Mutating a nanobody against Loigolactobacillus rennini prebacteriocin

A methionine on one of the target's helices anchors this site, its flexible, greasy side chain within reach of all three nanobody CDRs. The target is prebacteriocin from Loigolactobacillus rennini, or possibly one domain of it. All structures and outcomes here are predictions from evaluating modelled complexes, and none is measured.

Target sequence: MAVMAKQAKAEQLMAQLSAAYSDSVVKRLPILRDYLLKAASGLNRSGDAALVASKLYQKLALYQSVHKQAMPPAIALLQQQLKKQALKYDATAIIATLFPFWL

Starting nanobody (VHH): EVQLVESGGGLVQAGGSLRLSCAASGSISNSFLQRWYRQAPGKQRELVASIFPDGITNYVDSVKGRFTISRDNAENTLYLQMNSLKPEDTAVYYCWDLDPGGSYSIYWGQGTQVTVSS

Backbone model:
Amino acid sequence: MAVMAKQAKAEQLMAQLSAAYSDSVVKRLPILRDYLLKAASGLNRSGDAALVASKLYQKLALYQSVHKQAMPPAIALLQQQLKKQALKYDATAIIATLFPFWL
Amino acid sequence: EVQLVESGGGLVQAGGSLRLSCAASGSISNSFLQRWYRQAPGKQRELVASIFPDGITNYVDSVKGRFTISRDNAENTLYLQMNSLKPEDTAVYYCWDLDPGGSYSIYWGQGTQVTVSS
């Protein structure tokens, strides 16, 4: 059960990366294409969708801050998809952040 | 729709070589990730090798240094060069393709038998 759920999340993220990679605007942005391929390669090796999504989300945020331009719509969609995939890693950080104040 | 047909399997002595081909009925230039899998009798299907559009490859440890995955977009063909074959490489080999056309379509070939005699 857990192995099949992990595989399904990895397959979903791989498809999301593929869709972003194939976008006509993204095809002209070599830095973003490289980020997508490296994330996909890491995902292919580890199968850890949440970790890969978290790392790629951080890279995209840095790219956006440096380039000071609106992200292509395909990347903006991917950013939302990555945020959803990464929530499992953020759950522990959210709990730890709230724990000292509420107990 | 893409159909995948493997060929190049057969009987070979240990230490020998085979080259498997996976011919696609449509363009593979849009494929994002291609793989070879194998299934030995009584065992689960296992990943053997993967290739991405930029040429990055991955292999299962048991075949590293012996097998090479490659692709030829002009010929719409995926390859697996298998050298230094061992009896434990005996399996049905399947090609696999993720279509980047946004449909989440995964395509499998029918398989080709590889038999390595000791």

Residues are numbered sequentially along each chain, without an antibody scheme. That methionine is Met14. In the nanobody's CDR1, Phe32 lies across target Met14, Leu17, Ser18, Tyr21, Leu37 and Ala40, while Leu33 touches Met14. Nanobody Arg35, Ser50 and Asn58 hydrogen-bond to target Asn44. In CDR2, Phe52 covers target Met14, Ala40, Ser41 and Asn44, Pro53 meets Tyr21, and Asp54 meets Leu37. In CDR3, Leu98 rests against target Met14 and Tyr104 against Ala15.

Every mutation is in the nanobody, and each variant is built on and compared with the incumbent, the best design so far.

1. With L98F, the nanobody is predicted to bind far less tightly. Leu98 in CDR3 sits against target Met14, whereas the phenylalanine variant cannot be docked with confidence. Both side chains are hydrophobic, so the likely issue is shape: a flat, rigid ring may not fit where a branched leucine does. The starting design remains the incumbent.

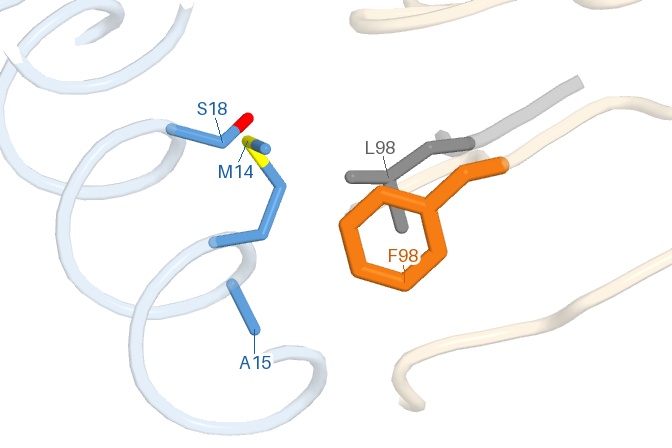
L98F beside target Met14, Ala15 and Ser18, with the old side chain in gray, the new one in orange and target residues in blue. These views use one predicted model apiece and draw its polar contacts as dashes; the description keeps to bonds found in a majority of the models.

2. The modelled interface for L98Y is far worse than the incumbent's. Again leucine's contact with target Met14 gives way to an uncertain binding mode. Tyrosine adds a hydroxyl to the same ring without rescuing it, which supports the idea of a spot fitted to leucine's shape. Leu98 stays.

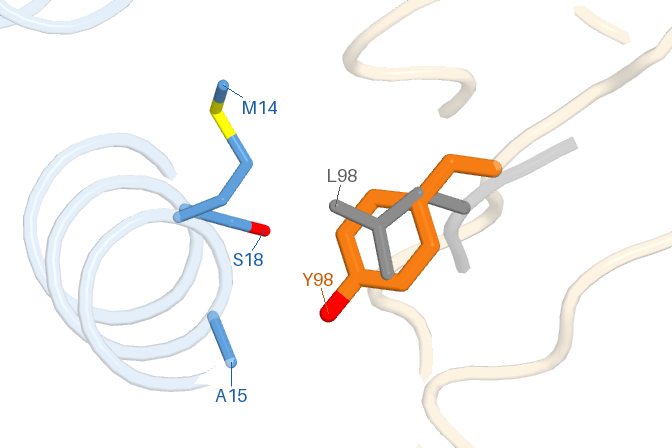
L98Y with target Met14, Ala15 and Ser18.

3. If you make F32Y, predicted binding drops sharply. Phe32 fills the largely nonpolar patch framed by target Met14, Leu17, Tyr21, Leu37 and Ala40, and with tyrosine no reliable complex emerges. The only difference is a hydroxyl, which probably finds neither room nor a partner to replace the water it sheds. Phe32 is kept.

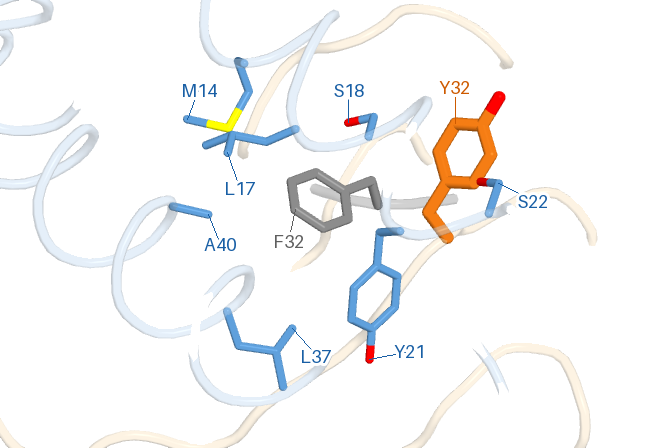
F32Y among target Met14, Leu17, Ser18, Tyr21, Ser22, Leu37 and Ala40.

4. For the variant combining F32Y and D54H, computed binding deteriorates greatly. The incumbent has Phe32 in its nonpolar patch and Asp54 against target Leu37, but the double mutant has no trustworthy placement. F32Y alone does the same, so all we learn about histidine is that it offers no rescue. Neither mutation is retained.

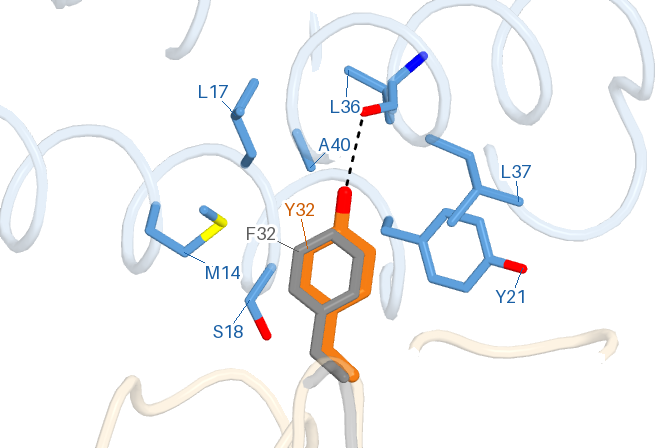
F32Y with target Met14, Leu17, Ser18, Tyr21, Leu36, Leu37 and Ala40.

5. The variant with P53V and N58D is expected to bind more tightly than the incumbent. Valine keeps proline's contact with target Tyr21. Asp58 gives up asparagine's hydrogen bond to target Asn44 and only grazes that residue and Arg45, while nanobody Leu98 gains target Ala15. A negative charge near Arg45 could help, as could valine's fit against the ring, but the two effects cannot be separated. Both mutations enter the new incumbent.

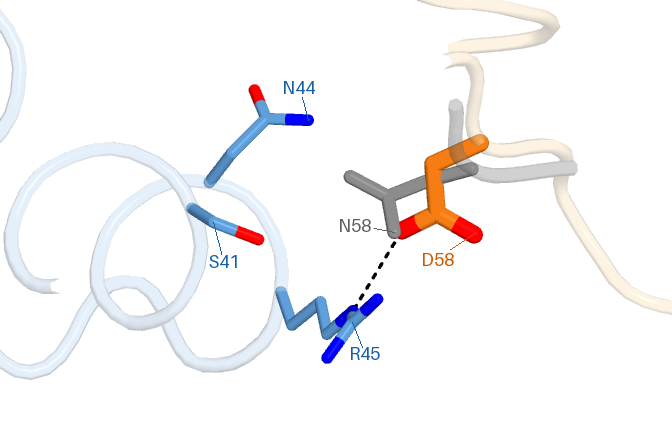
N58D near target Ser41, Asn44 and Arg45.

6. With G102V, predicted binding is about as tight as before. Gly102 in CDR3 just brushes target Ala19, and valine makes no lasting contact. Elsewhere, nanobody Asp58 picks up target Arg45 and Pro100 picks up Ser18 and Ser22, while Phe32 loses Leu17. The added side chain seems to have nothing to grip, and Gly102 stays.

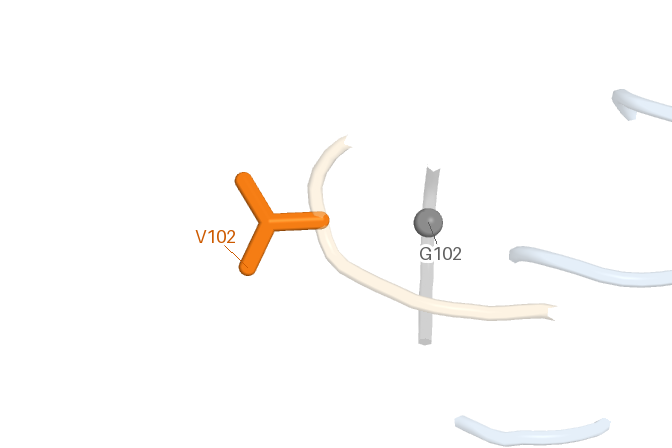
G102V, with the old nanobody laid onto the new pose and no target residue near enough to draw.

7. The predicted interface for R35K with F52S is far worse than the incumbent's. Lysine preserves arginine's hydrogen bond to target Asn44, but serine makes none of Phe52's contacts with target Ala40, Ser41 and Asn44. A side chain too short to reach the helix is the natural suspect, although R35K may contribute. Both mutations are dropped.

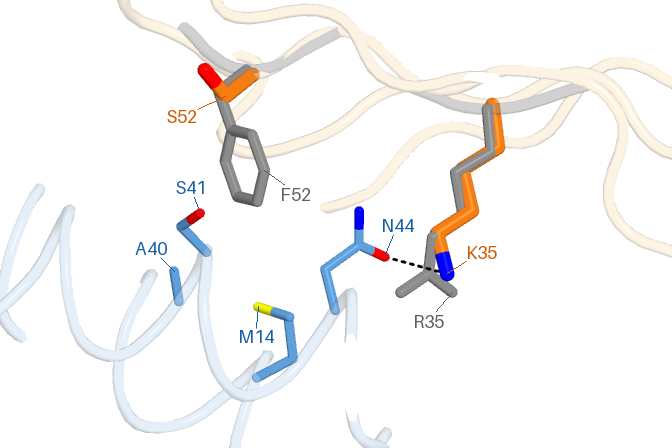
F52S and R35K with target Met14, Ala40, Ser41 and Asn44.

8. If you make D54N, computed binding stays roughly put. Asparagine leans on target Leu37 just as aspartate does. The two are almost the same size and shape, so the negative charge appears to matter little beside this nonpolar neighbor. The incumbent keeps Asp54.

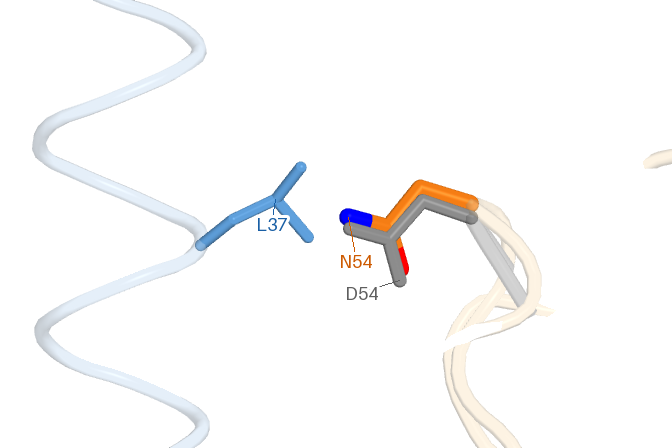
D54N next to target Leu37.

9. For the D54M variant, modelled binding deteriorates. Methionine still touches target Leu37, but nanobody Phe32 loses target Leu17. A greasy side chain might look like a better partner for leucine, yet this longer one gains no new contact and may disturb the nearby packing. That is tentative, since G102V loses the same Phe32 contact at no clear cost. Asp54 stays.

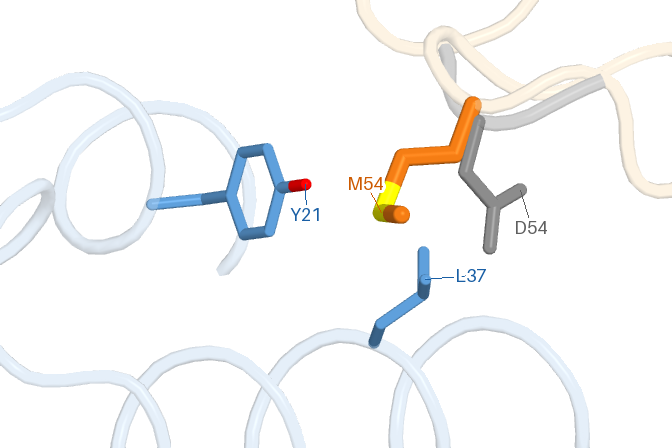
D54M with target Tyr21 and Leu37.

10. The V53M variant is expected to bind far less tightly than the incumbent. Methionine retains valine's contact with target Tyr21, and nanobody Asp58 gains target Arg45, so the contacts do not explain the drop. Perhaps the space beside the ring suits compact residues such as proline and valine better than a long, flexible one. Val53 is kept.

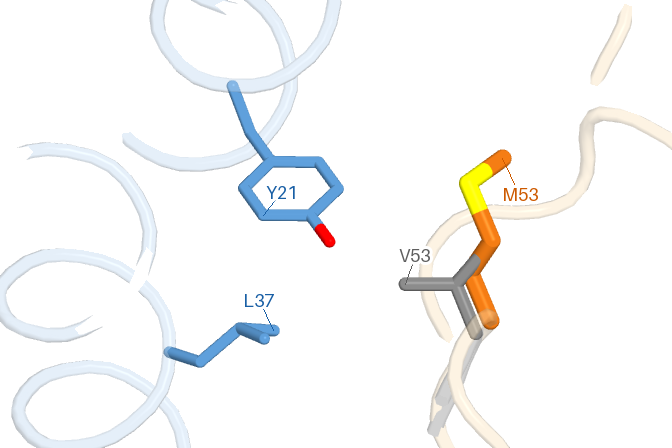
V53M with target Tyr21 and Leu37.

11. With L98S, the nanobody binds far less tightly in the prediction. In the incumbent, Leu98 spans target Met14, Ala15 and Ser18, while the serine variant finds no convincing orientation. Serine presumably leaves that surface uncovered. With both rings also faring badly, the position seems to need a hydrophobic side chain of about leucine's size, and Leu98 remains.

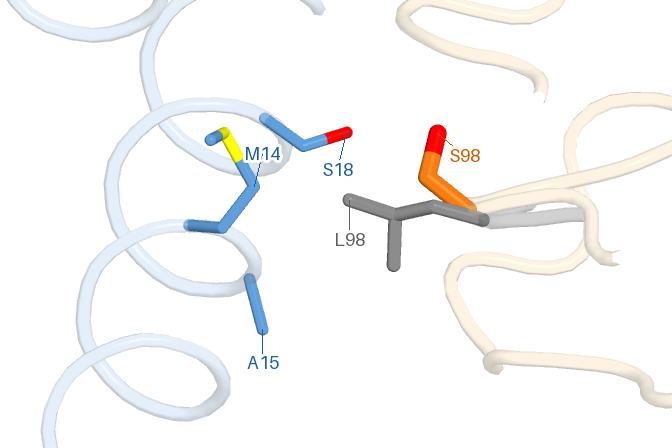
L98S with target Met14, Ala15 and Ser18.

12. The computed interface for F52T is far worse than the incumbent's. Phe52 covers target Ala40, Ser41 and Asn44, and replacing it leaves the whole docking uncertain. This mutation comes alone, so position 52 is sensitive in its own right. Threonine, like serine, is probably too short to bridge the gap, and Phe52 stays.

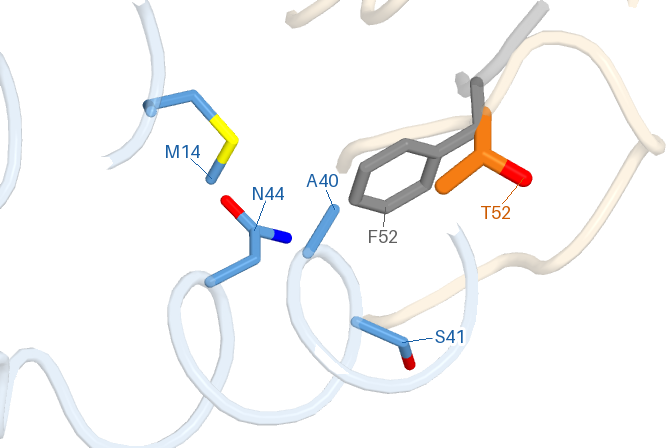
F52T with target Met14, Ala40, Ser41 and Asn44.

13. If you make F52V and G102S together, predicted binding falls steeply. In place of Phe52's contacts along the helix and Gly102's light touch on target Ala19, there is no dependable model of the complex. Valine is nonpolar but as short as threonine, which fits a need for reach, though G102S cannot be cleared of blame. Neither is carried forward.

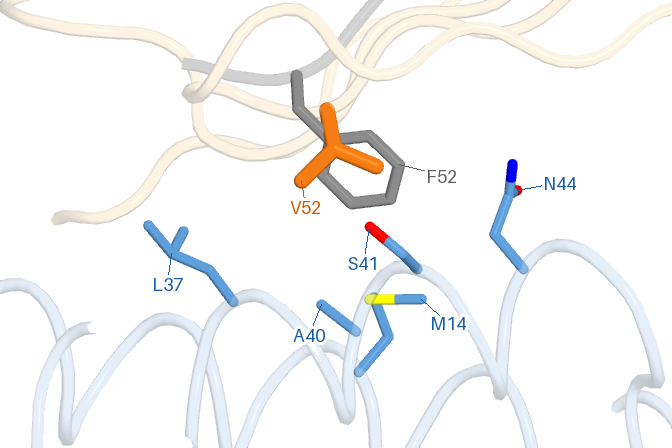
F52V with target Met14, Leu37, Ala40, Ser41 and Asn44.

14. For the P100L variant, predicted binding improves. Pro100 only skims target Ser18 and Ser22, and leucine makes no persistent contact either, so the contacts do not account for the gain. Removing proline's ring may let the CDR3 backbone settle differently, but that is conjecture. Leu100 joins the incumbent.

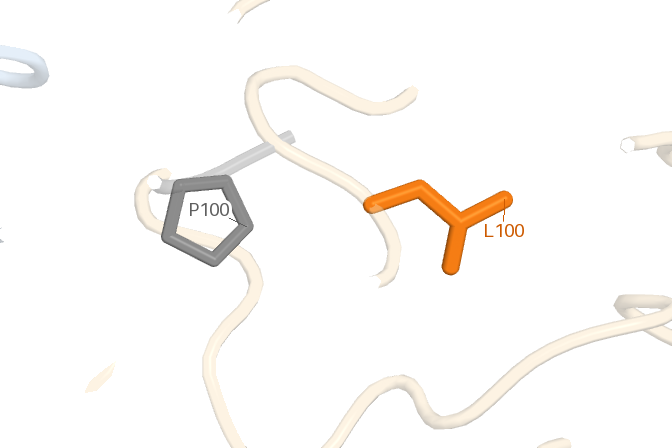
P100L, with the old nanobody superimposed on the new pose and no target residue close enough to show.

15. The D99P variant is expected to bind more tightly than the incumbent. Aspartate's hydrogen bond to target Ser22 is replaced by one from the Pro99 backbone to target Ser18. The nanobody's Gly101 backbone also bonds to Ser18, and Leu100 now rests on target Tyr21 and Ser22, although Leu98 lets go of Ser18. Proline restricts backbone rotation, so it plausibly holds CDR3 in a shape that matches the helix. The mutation is carried forward.

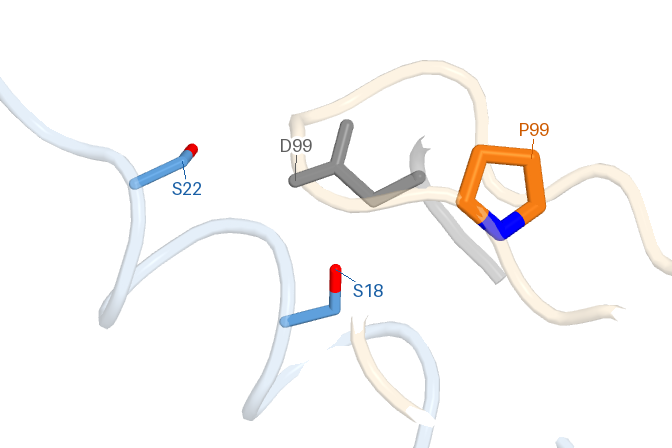
D99P beside target Ser18 and Ser22.

16. With F52Q, the nanobody is predicted to bind about as tightly. Glutamine keeps the contact with target Ala40 and trades the ring's other packing for hydrogen bonds to the Ser41 side chain and the backbone of Leu37 and Ser41. Nanobody Leu33 gains target Asn44 and the Gly101 backbone bonds to Ser22, while Phe32 loses Leu37 and Leu100 loses Ser22. A polar side chain can apparently replace the ring if it is long enough. With no clear gain, Phe52 stays.

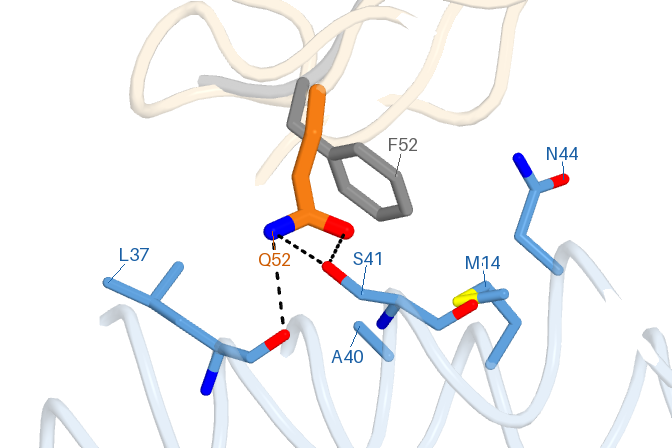
F52Q with target Met14, Leu37, Ala40, Ser41 and Asn44.

17. The modelled interface for L100Y is worse than the incumbent's. Tyrosine keeps leucine's contacts with target Tyr21 and Ser22 and reaches on to Lys27, touching it and forming a hydrogen bond. Nanobody Leu98 regains target Ser18, but Phe32 loses Leu17 and Gly101 loses a backbone-to-backbone hydrogen bond with Ala19. The larger ring may pull the loop out of position, costing more than the new bond earns. Leu100 is retained.

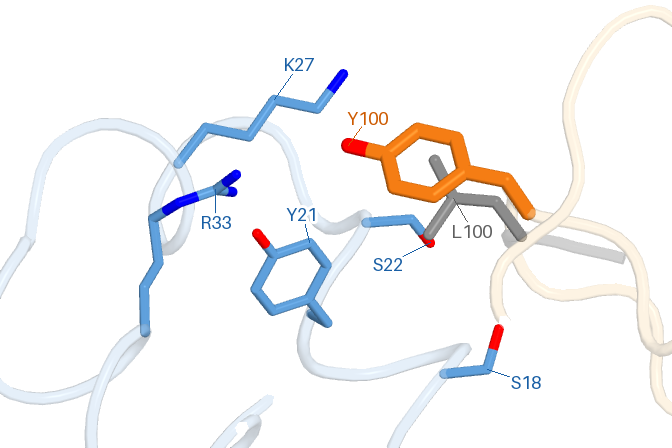
L100Y with target Ser18, Tyr21, Ser22, Lys27 and Arg33.

The best design overall is variant 15, carrying P53V, N58D, D99P and P100L. It is predicted to bind far better than the starting nanobody, and its interface is modelled with confidence.

Final sequence: EVQLVESGGGLVQAGGSLRLSCAASGSISNSFLQRWYRQAPGKQRELVASIFVDGITDYVDSVKGRFTISRDNAENTLYLQMNSLKPEDTAVYYCWDLPLGGSYSIYWGQGTQVTVSS

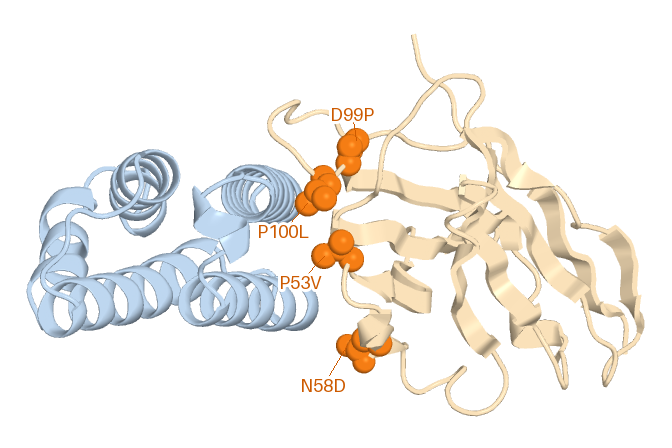
The whole final complex, with the target in pale blue, the nanobody in pale orange and the side chains that differ from the start as orange spheres.

For this target, the predictions favor closely fitted hydrophobic side chains around its Met14: phenylalanine at nanobody position 32, without a hydroxyl, and leucine at 98 rather than a ring or serine. Position 52 needs to reach target Ala40 and Ser41, which phenylalanine and glutamine both do, so avoid short residues there. Compact side chains suit positions 53 and 54, beside target Tyr21 and Leu37, and methionine is disfavored at both.

On the polar side, the final model has nanobody Arg35 and Ser50 hydrogen-bonding to target Asn44, and Asp58 forming a salt bridge with Arg45. In CDR3, the predictions favor Pro99 followed by Leu100, with the loop backbone bonded to target Ser18 and Ala19. Nanobody Trp96 and Ile106 against target Glu11, and Tyr104 against Ala15 and Gln16 with a hydrogen bond to Gln81, complete the interface, though none of them is varied here. Avoid tyrosine at 100, where the extra reach comes with weaker predicted binding.